# A nanobody against Prevotella TonB

How can a binder cover exposed hydrophobic side chains when charged groups and bare backbone lie right beside them? Burying the former is generally favorable, but polar groups stripped of water need new partners. The energy transducer TonB from Prevotella poses this problem across a surface of helix, strand and loop. All structures and outcomes here are computed predictions, and none comes from an assay.

The target, possibly a single domain of the protein: MEEKASFPGGSDACLKYIADNLRYPDNCINGVLTGLVIVSFTVNEDGNLSDIKVERTLDHMLDEEVIRVVKSMPKWKPAKLNGKAVKSKYTIPVNFRVSELDK

The starting nanobody: QVQLVEYGGGSVQAGGYLRLSCVASGSIISKYTMGWYRQAPGKERELVASILIDGRTNYADSVKGRFTISRDNAKNTVYLQMNSLKPEDTAVYYCAARPALINLGDYWGQGTQVTVSS

Co-folded model of the target and the binder:
Amino acid sequence: MEEKASFPGGSDACLKYIADNLRYPDNCINGVLTGLVIVSFTVNEDGNLSDIKVERTLDHMLDEEVIRVVKSMPKWKPAKLNGKAVKSKYTIPVNFRVSELDK
Amino acid sequence: QVQLVEYGGGSVQAGGYLRLSCVASGSIISKYTMGWYRQAPGKERELVASILIDGRTNYADSVKGRFTISRDNAKNTVYLQMNSLKPEDTAVYYCAARPALINLGDYWGQGTQVTVSS
Repeated sequence: MEEKASFPGGSDACLKYIADNLRYPDNCINGVLTGLVIVSFTVNEDGNLSDIKVERTLDHMLDEEVIRVVKSMPKWKPAKLNGKAVKSKYTIPVNFRVSELDK
Repeated sequence: QVQLVEYGGGSVQAGGYLRLSCVASGSIISKYTMGWYRQAPGKERELVASILIDGRTNYADSVKGRFTISRDNAKNTVYLQMNSLKPEDTAVYYCAARPALINLGDYWGQGTQVTVSS
């Protein structure tokens, strides 16, 4: 794989997109959920996403929300092999935490 | 890219009040733990007040009962109401935002000066 698939603006932009668009489900009130959701999908040659699934679940409604956000993403840059766009699997670990500021 | 800009700093007499505003752009503040820090000359930066994603608030002991943090999600703005100001409150006040995703670092404003004279 000469070039890996990427979100426009890179990995930090991808995580920011998720943070900006994620809505807490009602049953996750007070941010008590801390843990990891792992989502995977295929980045197709045209940059569209398919086969979106949660590989590691945290909470059913939160998992559904992560899927919704991934479905809303702009086109990705596809992976390239020998100068040609190819399908690839991409996996995102989405780490949630109870957010308290330090000091 | 998240940008935070503080407003409302200035000079007041001891016993006075000020209201600081932190206007955010490039993101929605309801998805962040928001806070106010301050740094006086020659001292370490310290957390003054914070408001978590779920709305819970925390305060430094030195400001409890005098300062109130709040936010207005419609205006994408966080406030610090500072009452019964003391000369010891003199500092540069900074707005900070912490994402819920631990893969991202914190965002900081440029700061606004608050000066309390006796």

Numbering is sequential along each chain and follows no antibody convention. Replacements are always in the binder, and each mutant is compared with the parent, meaning the best design so far.

## The CDR loops and the target's rim

T33K, in CDR1, is inferior to the parent by the score. The threonine hydrogen-bonds to the backbone of target S99 and rests against target S99 and L101. A long, charged lysine may not fit there, though the mutant has no reliable pose to examine.

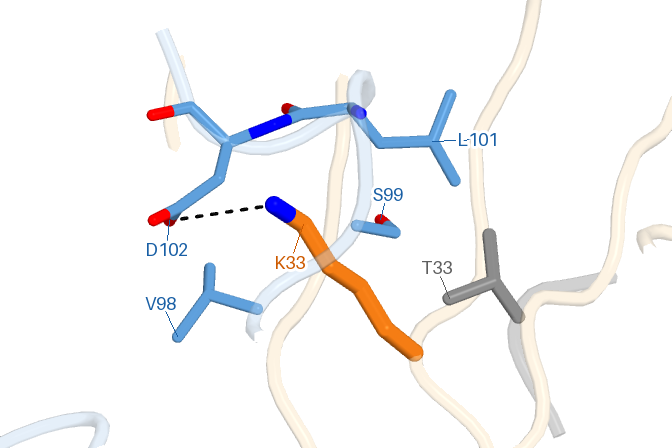
T33K near target V98, S99, L101 and D102, with the old side chain gray, the new one orange and target residues blue. Each close-up shows one of several predicted models, with close polar atoms joined by dashes; a bond that most other predictions lack is treated as absent in the text.

R56M, in CDR2, also scores as inferior. The arginine only grazes target N30 and V98, and the methionine mutant cannot be placed with confidence, so the contacts leave the loss unexplained.

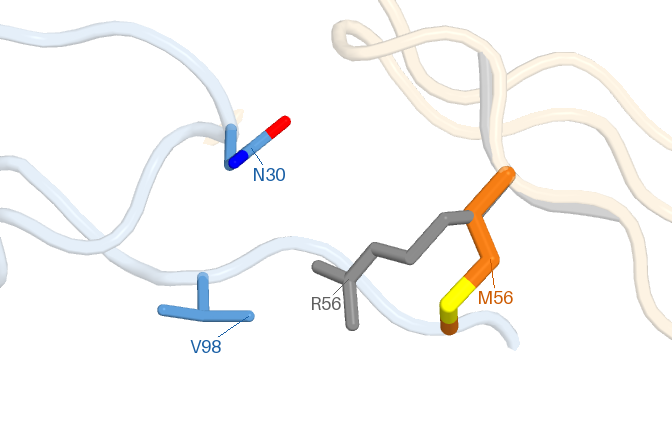
R56M laid onto the parent's pose, beside target N30 and V98.

The score finds G35F+A100I inferior. In CDR1, G35 lies just within reach of target L101, while A100 in CDR3 pairs backbones with target R97. Added bulk could crowd either position, but the pose is uncertain and neither replacement can be blamed separately.

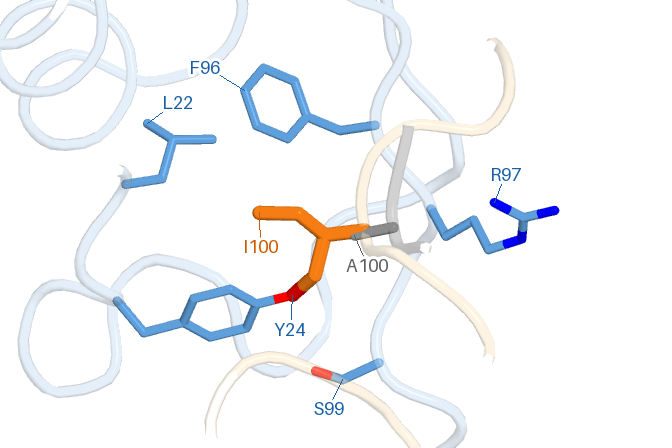
A100I with target L22, Y24, F96, R97 and S99.

Y32I+D54Y is about level with the parent. CDR1 position 32 loses a faint contact with target D20, and CDR2 position 54 moves from target N30 to Y24 and C28. Binder D106 also gains a salt bridge to target R97. These exchanges bring no net benefit, and the starting design remains the parent.

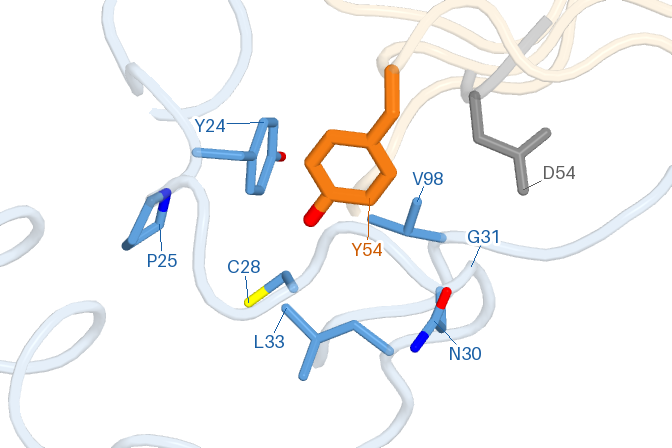
D54Y among target Y24, C28, N30 and their neighbors.

## The far end of CDR3

G105P is superior by the score and becomes the parent. Neither glycine nor proline makes steady contact with the target. Elsewhere, binder D54 meets target I29, binder N58 hydrogen-bonds to target E100, and binder A100 reaches target Y24. Proline restricts the backbone, so it may help by holding CDR3 in a useful shape.

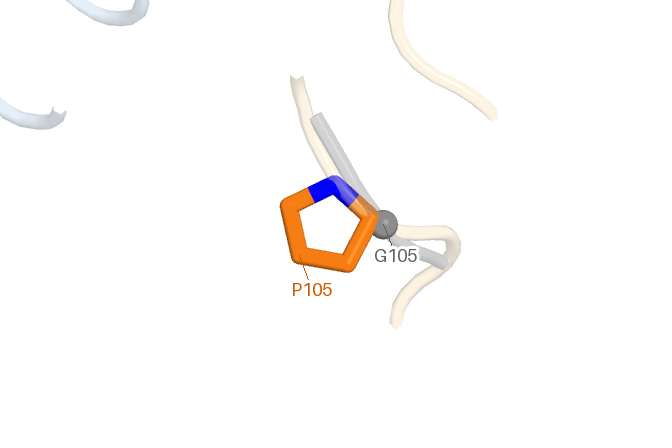
G105P, with no target residue close enough to draw.

D106P is superior in turn and is kept. The aspartate forms a salt bridge with target R97 but also sits near the like charge of target D102, whereas proline merely brushes target L101. The pose shifts: binder R98 and P99 engage target S99, and CDR1 loses hydrogen bonds to target K16 and D20. Relief of repulsion and further stiffening are both plausible causes.

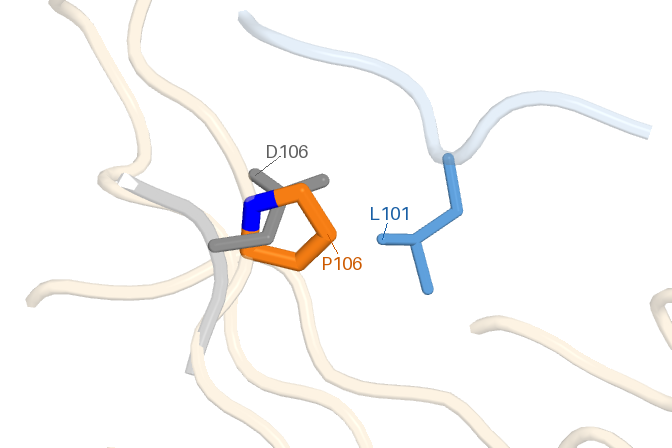
D106P near target L101, with the old binder laid onto the new pose.

## The middle of CDR3 and the target's strand

N103D is inferior by the score. In this parent, neither asparagine nor aspartate at position 103 touches the target consistently, so the contacts offer no explanation.

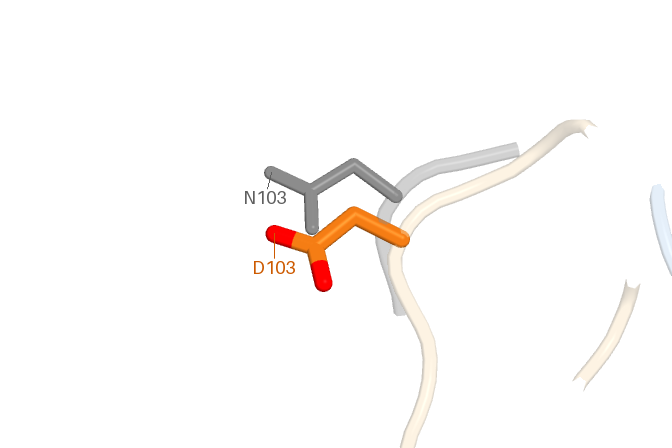
N103D, with no target residue within drawing distance.

L101Y proves far superior and is carried forward. The leucine lies against target Y24, C28 and V98. Tyrosine keeps Y24 and V98, extends to target L33 and F96, and hydrogen-bonds to the backbone of target C28 and G31. The backbone pairing with target R97 survives. A broad ring with a polar tip seems well matched to a hydrophobic patch edged by backbone.

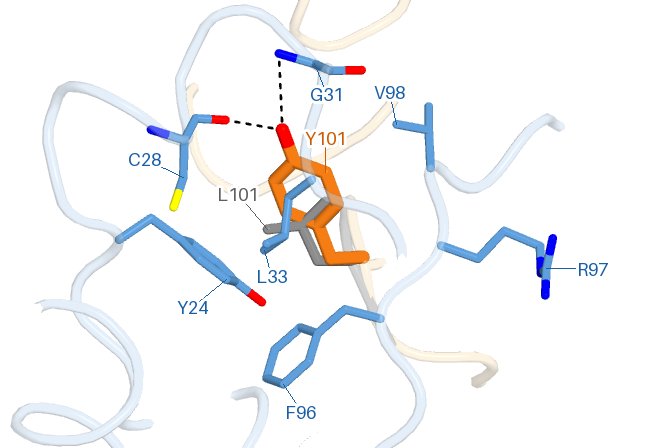
L101Y among target Y24, C28, G31, L33, F96, R97 and V98.

On this new parent, N103D is far inferior by the score. Where asparagine just reaches target L15, aspartate bonds to target N95 through both backbone and side chain and forms a salt bridge with target R97. Meanwhile, binder K31 loses its hold on target A19 and Y24, and binder L52 leaves target V98. Those losses may matter, but attractive local bonds clearly do not guarantee a better design.

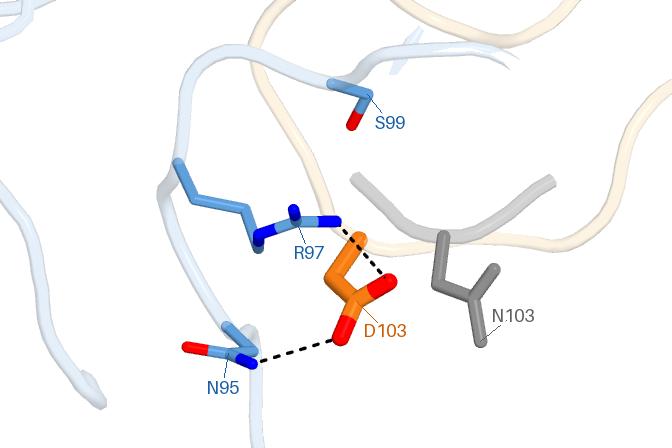
N103D beside target N95, R97 and S99.

I53V+N103D scores as superior, and both replacements enter the parent. Shortening CDR2 residue 53 removes its contact with target I29. Binder D103 again bonds to target N95 and lies against R97, now without the salt bridge, while binder S27 and Y32 gain hydrogen bonds to target D20. Since N103D alone does badly on the same parent, valine makes the difference in this setting, perhaps by giving the loops room to settle. Its effect without the aspartate is untested.

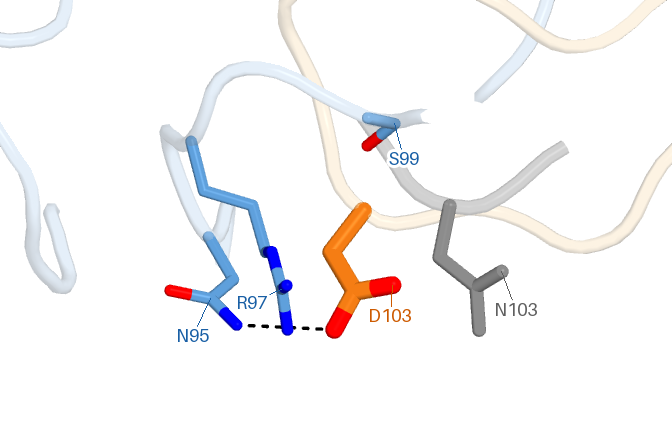
The N103D replacement of the double mutant, with target N95, R97 and S99.

## CDR1 and the neighboring CDR3 contacts

T33M is far inferior by the score. Methionine touches target S99, E100 and L101 but cannot supply threonine's hydrogen bond to the S99 backbone. Framework residues Y37 and L47 of the binder also lose contact with target L101, suggesting that the longer side chain displaces this segment.

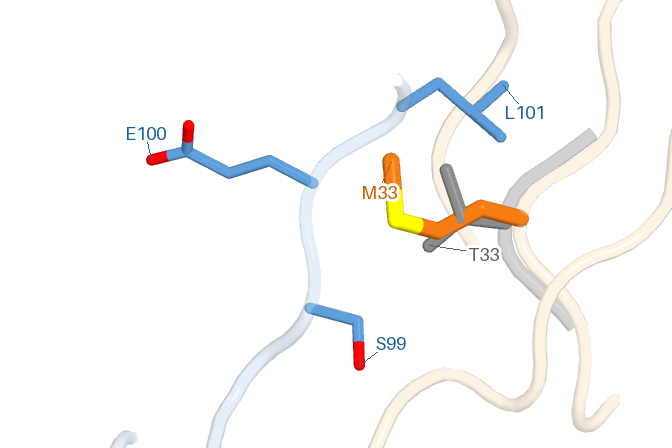
T33M against target S99, E100 and L101.

G26T leaves the score essentially unchanged and is not adopted. A backbone hydrogen bond from this CDR1 position to target K16 gives way to a slight touch, so the bond appears dispensable.

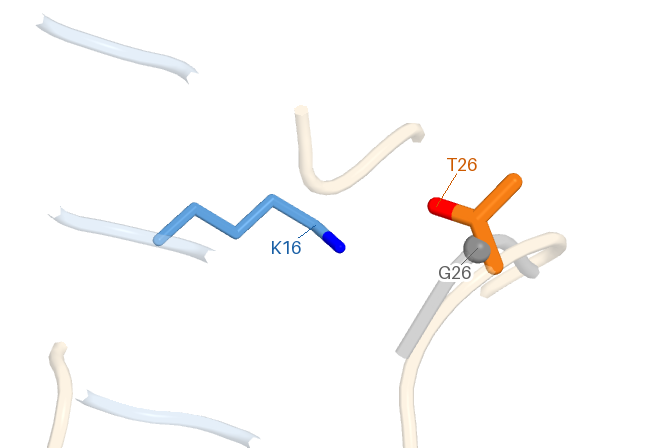
G26T next to target K16.

The reversion Y101L is far inferior. Leucine retains the tyrosine's contacts with target Y24, I29, V98 and R97, and even adds C28. However, binder I102 loses target Y24, and binder D103 loses its backbone pairing with target N95. In this parent the tyrosine no longer shows its side-chain hydrogen bonds, so its advantage may lie in filling the patch and positioning its neighbors.

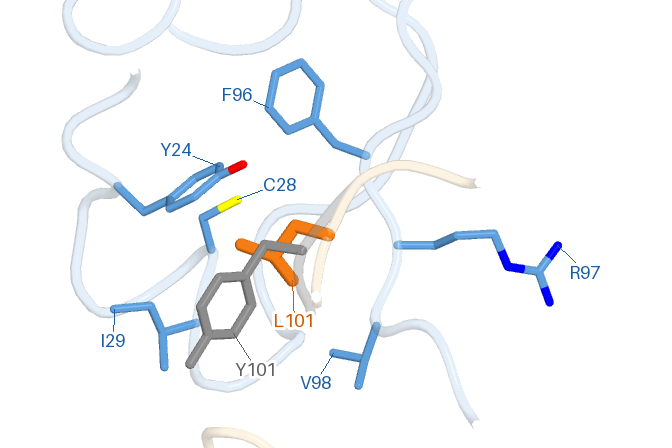
Y101L among target Y24, C28, I29, F96, R97 and V98.

By the score, K31F is inferior. The CDR1 lysine donates hydrogen bonds to the backbone of target D20 and L22. Phenylalanine cannot, and lies instead against target R23, Y24 and I29, while binder S27 loses its bond to target D20. The new packing apparently fails to repay the lost polar contacts.

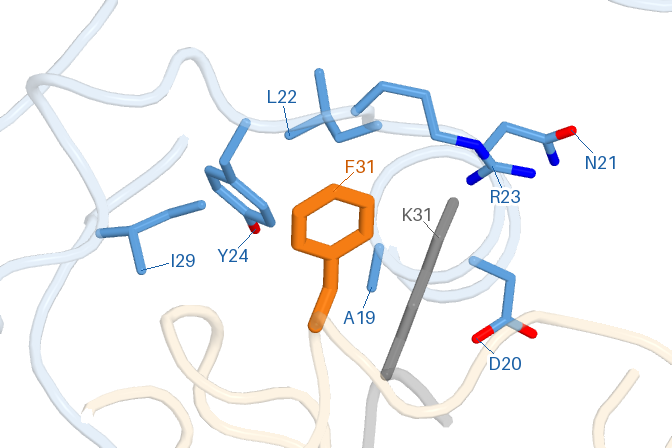
K31F near target D20, L22, R23, Y24 and I29.

T33Y+P106T comes out far inferior. Tyrosine lies along target V98, S99 and E100 without threonine's hydrogen bond, and binder Y37 and L47 again lose target L101. Position 106 grazes that leucine as before. The resemblance to T33M points to position 33, although removing the proline may contribute.

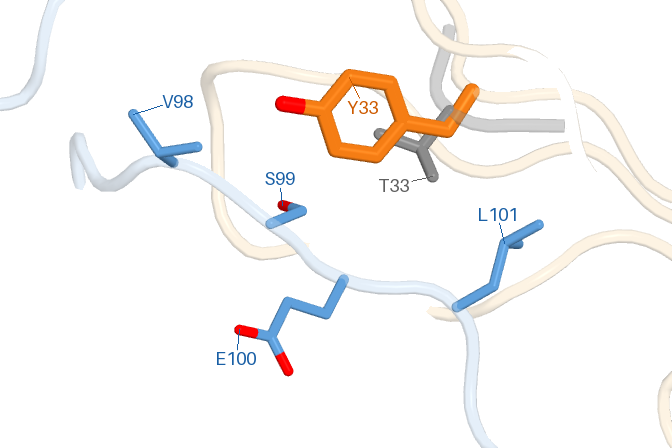
T33Y alongside target V98, S99, E100 and L101.

D103P is far inferior by the score. The aspartate's backbone and side-chain bonds to target N95 disappear, leaving only glancing contact with target N95 and S99. Proline has no backbone NH and resists ordinary strand pairing, which probably makes it unsuitable here.

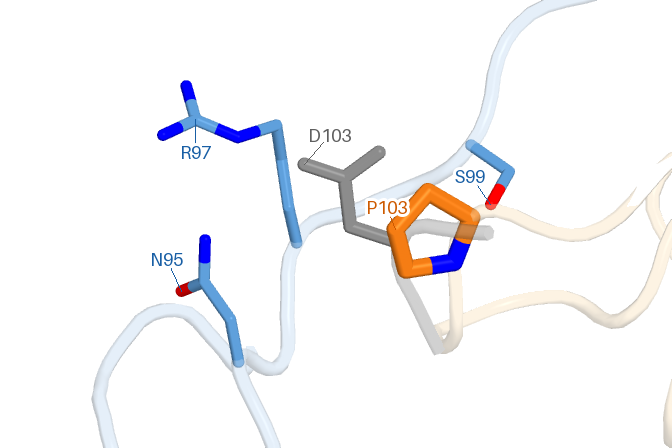
D103P near target N95, R97 and S99.

## The assembled interface

The best design combines I53V+L101Y+N103D+G105P+D106P. It is far superior to the start by the score, and its interface is predicted with confidence.

Its sequence: QVQLVEYGGGSVQAGGYLRLSCVASGSIISKYTMGWYRQAPGKERELVASILVDGRTNYADSVKGRFTISRDNAKNTVYLQMNSLKPEDTAVYYCAARPAYIDLPPYWGQGTQVTVSS

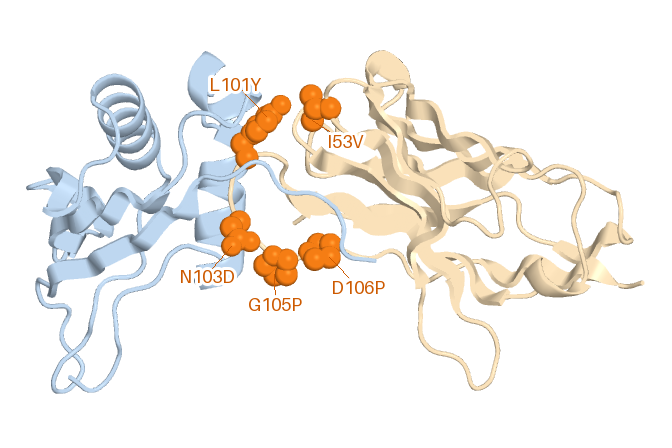
The final complex, with the target pale blue, the binder pale orange and side chains that differ from the start as orange spheres.

The predictions favor a CDR3 that pairs with the target's backbone at N95, R97 and S99 while covering the adjacent hydrophobic surface. Binder position 101 does best with aromatic tyrosine against target Y24, I29 and V98, and hydrophobic I102 lies beside it on target I18, A19, V94 and F96. Prolines are favored at binder positions 105 and 106, which make little direct contact, but not at 103, where the backbone bonds to the target. Aspartate at 103 is favored only in company with V53.

On the flanks, the predictions favor hydrogen-bond donors facing exposed target backbone: lysine at binder position 31 and compact threonine at 33. In the model, binder Y37 and L47 cover target L101, and binder R98 pairs with target D102. The changes to avoid are longer or bulkier side chains at binder position 33, hydrophobic replacement of binder K31 or R56, and a return to leucine at binder position 101.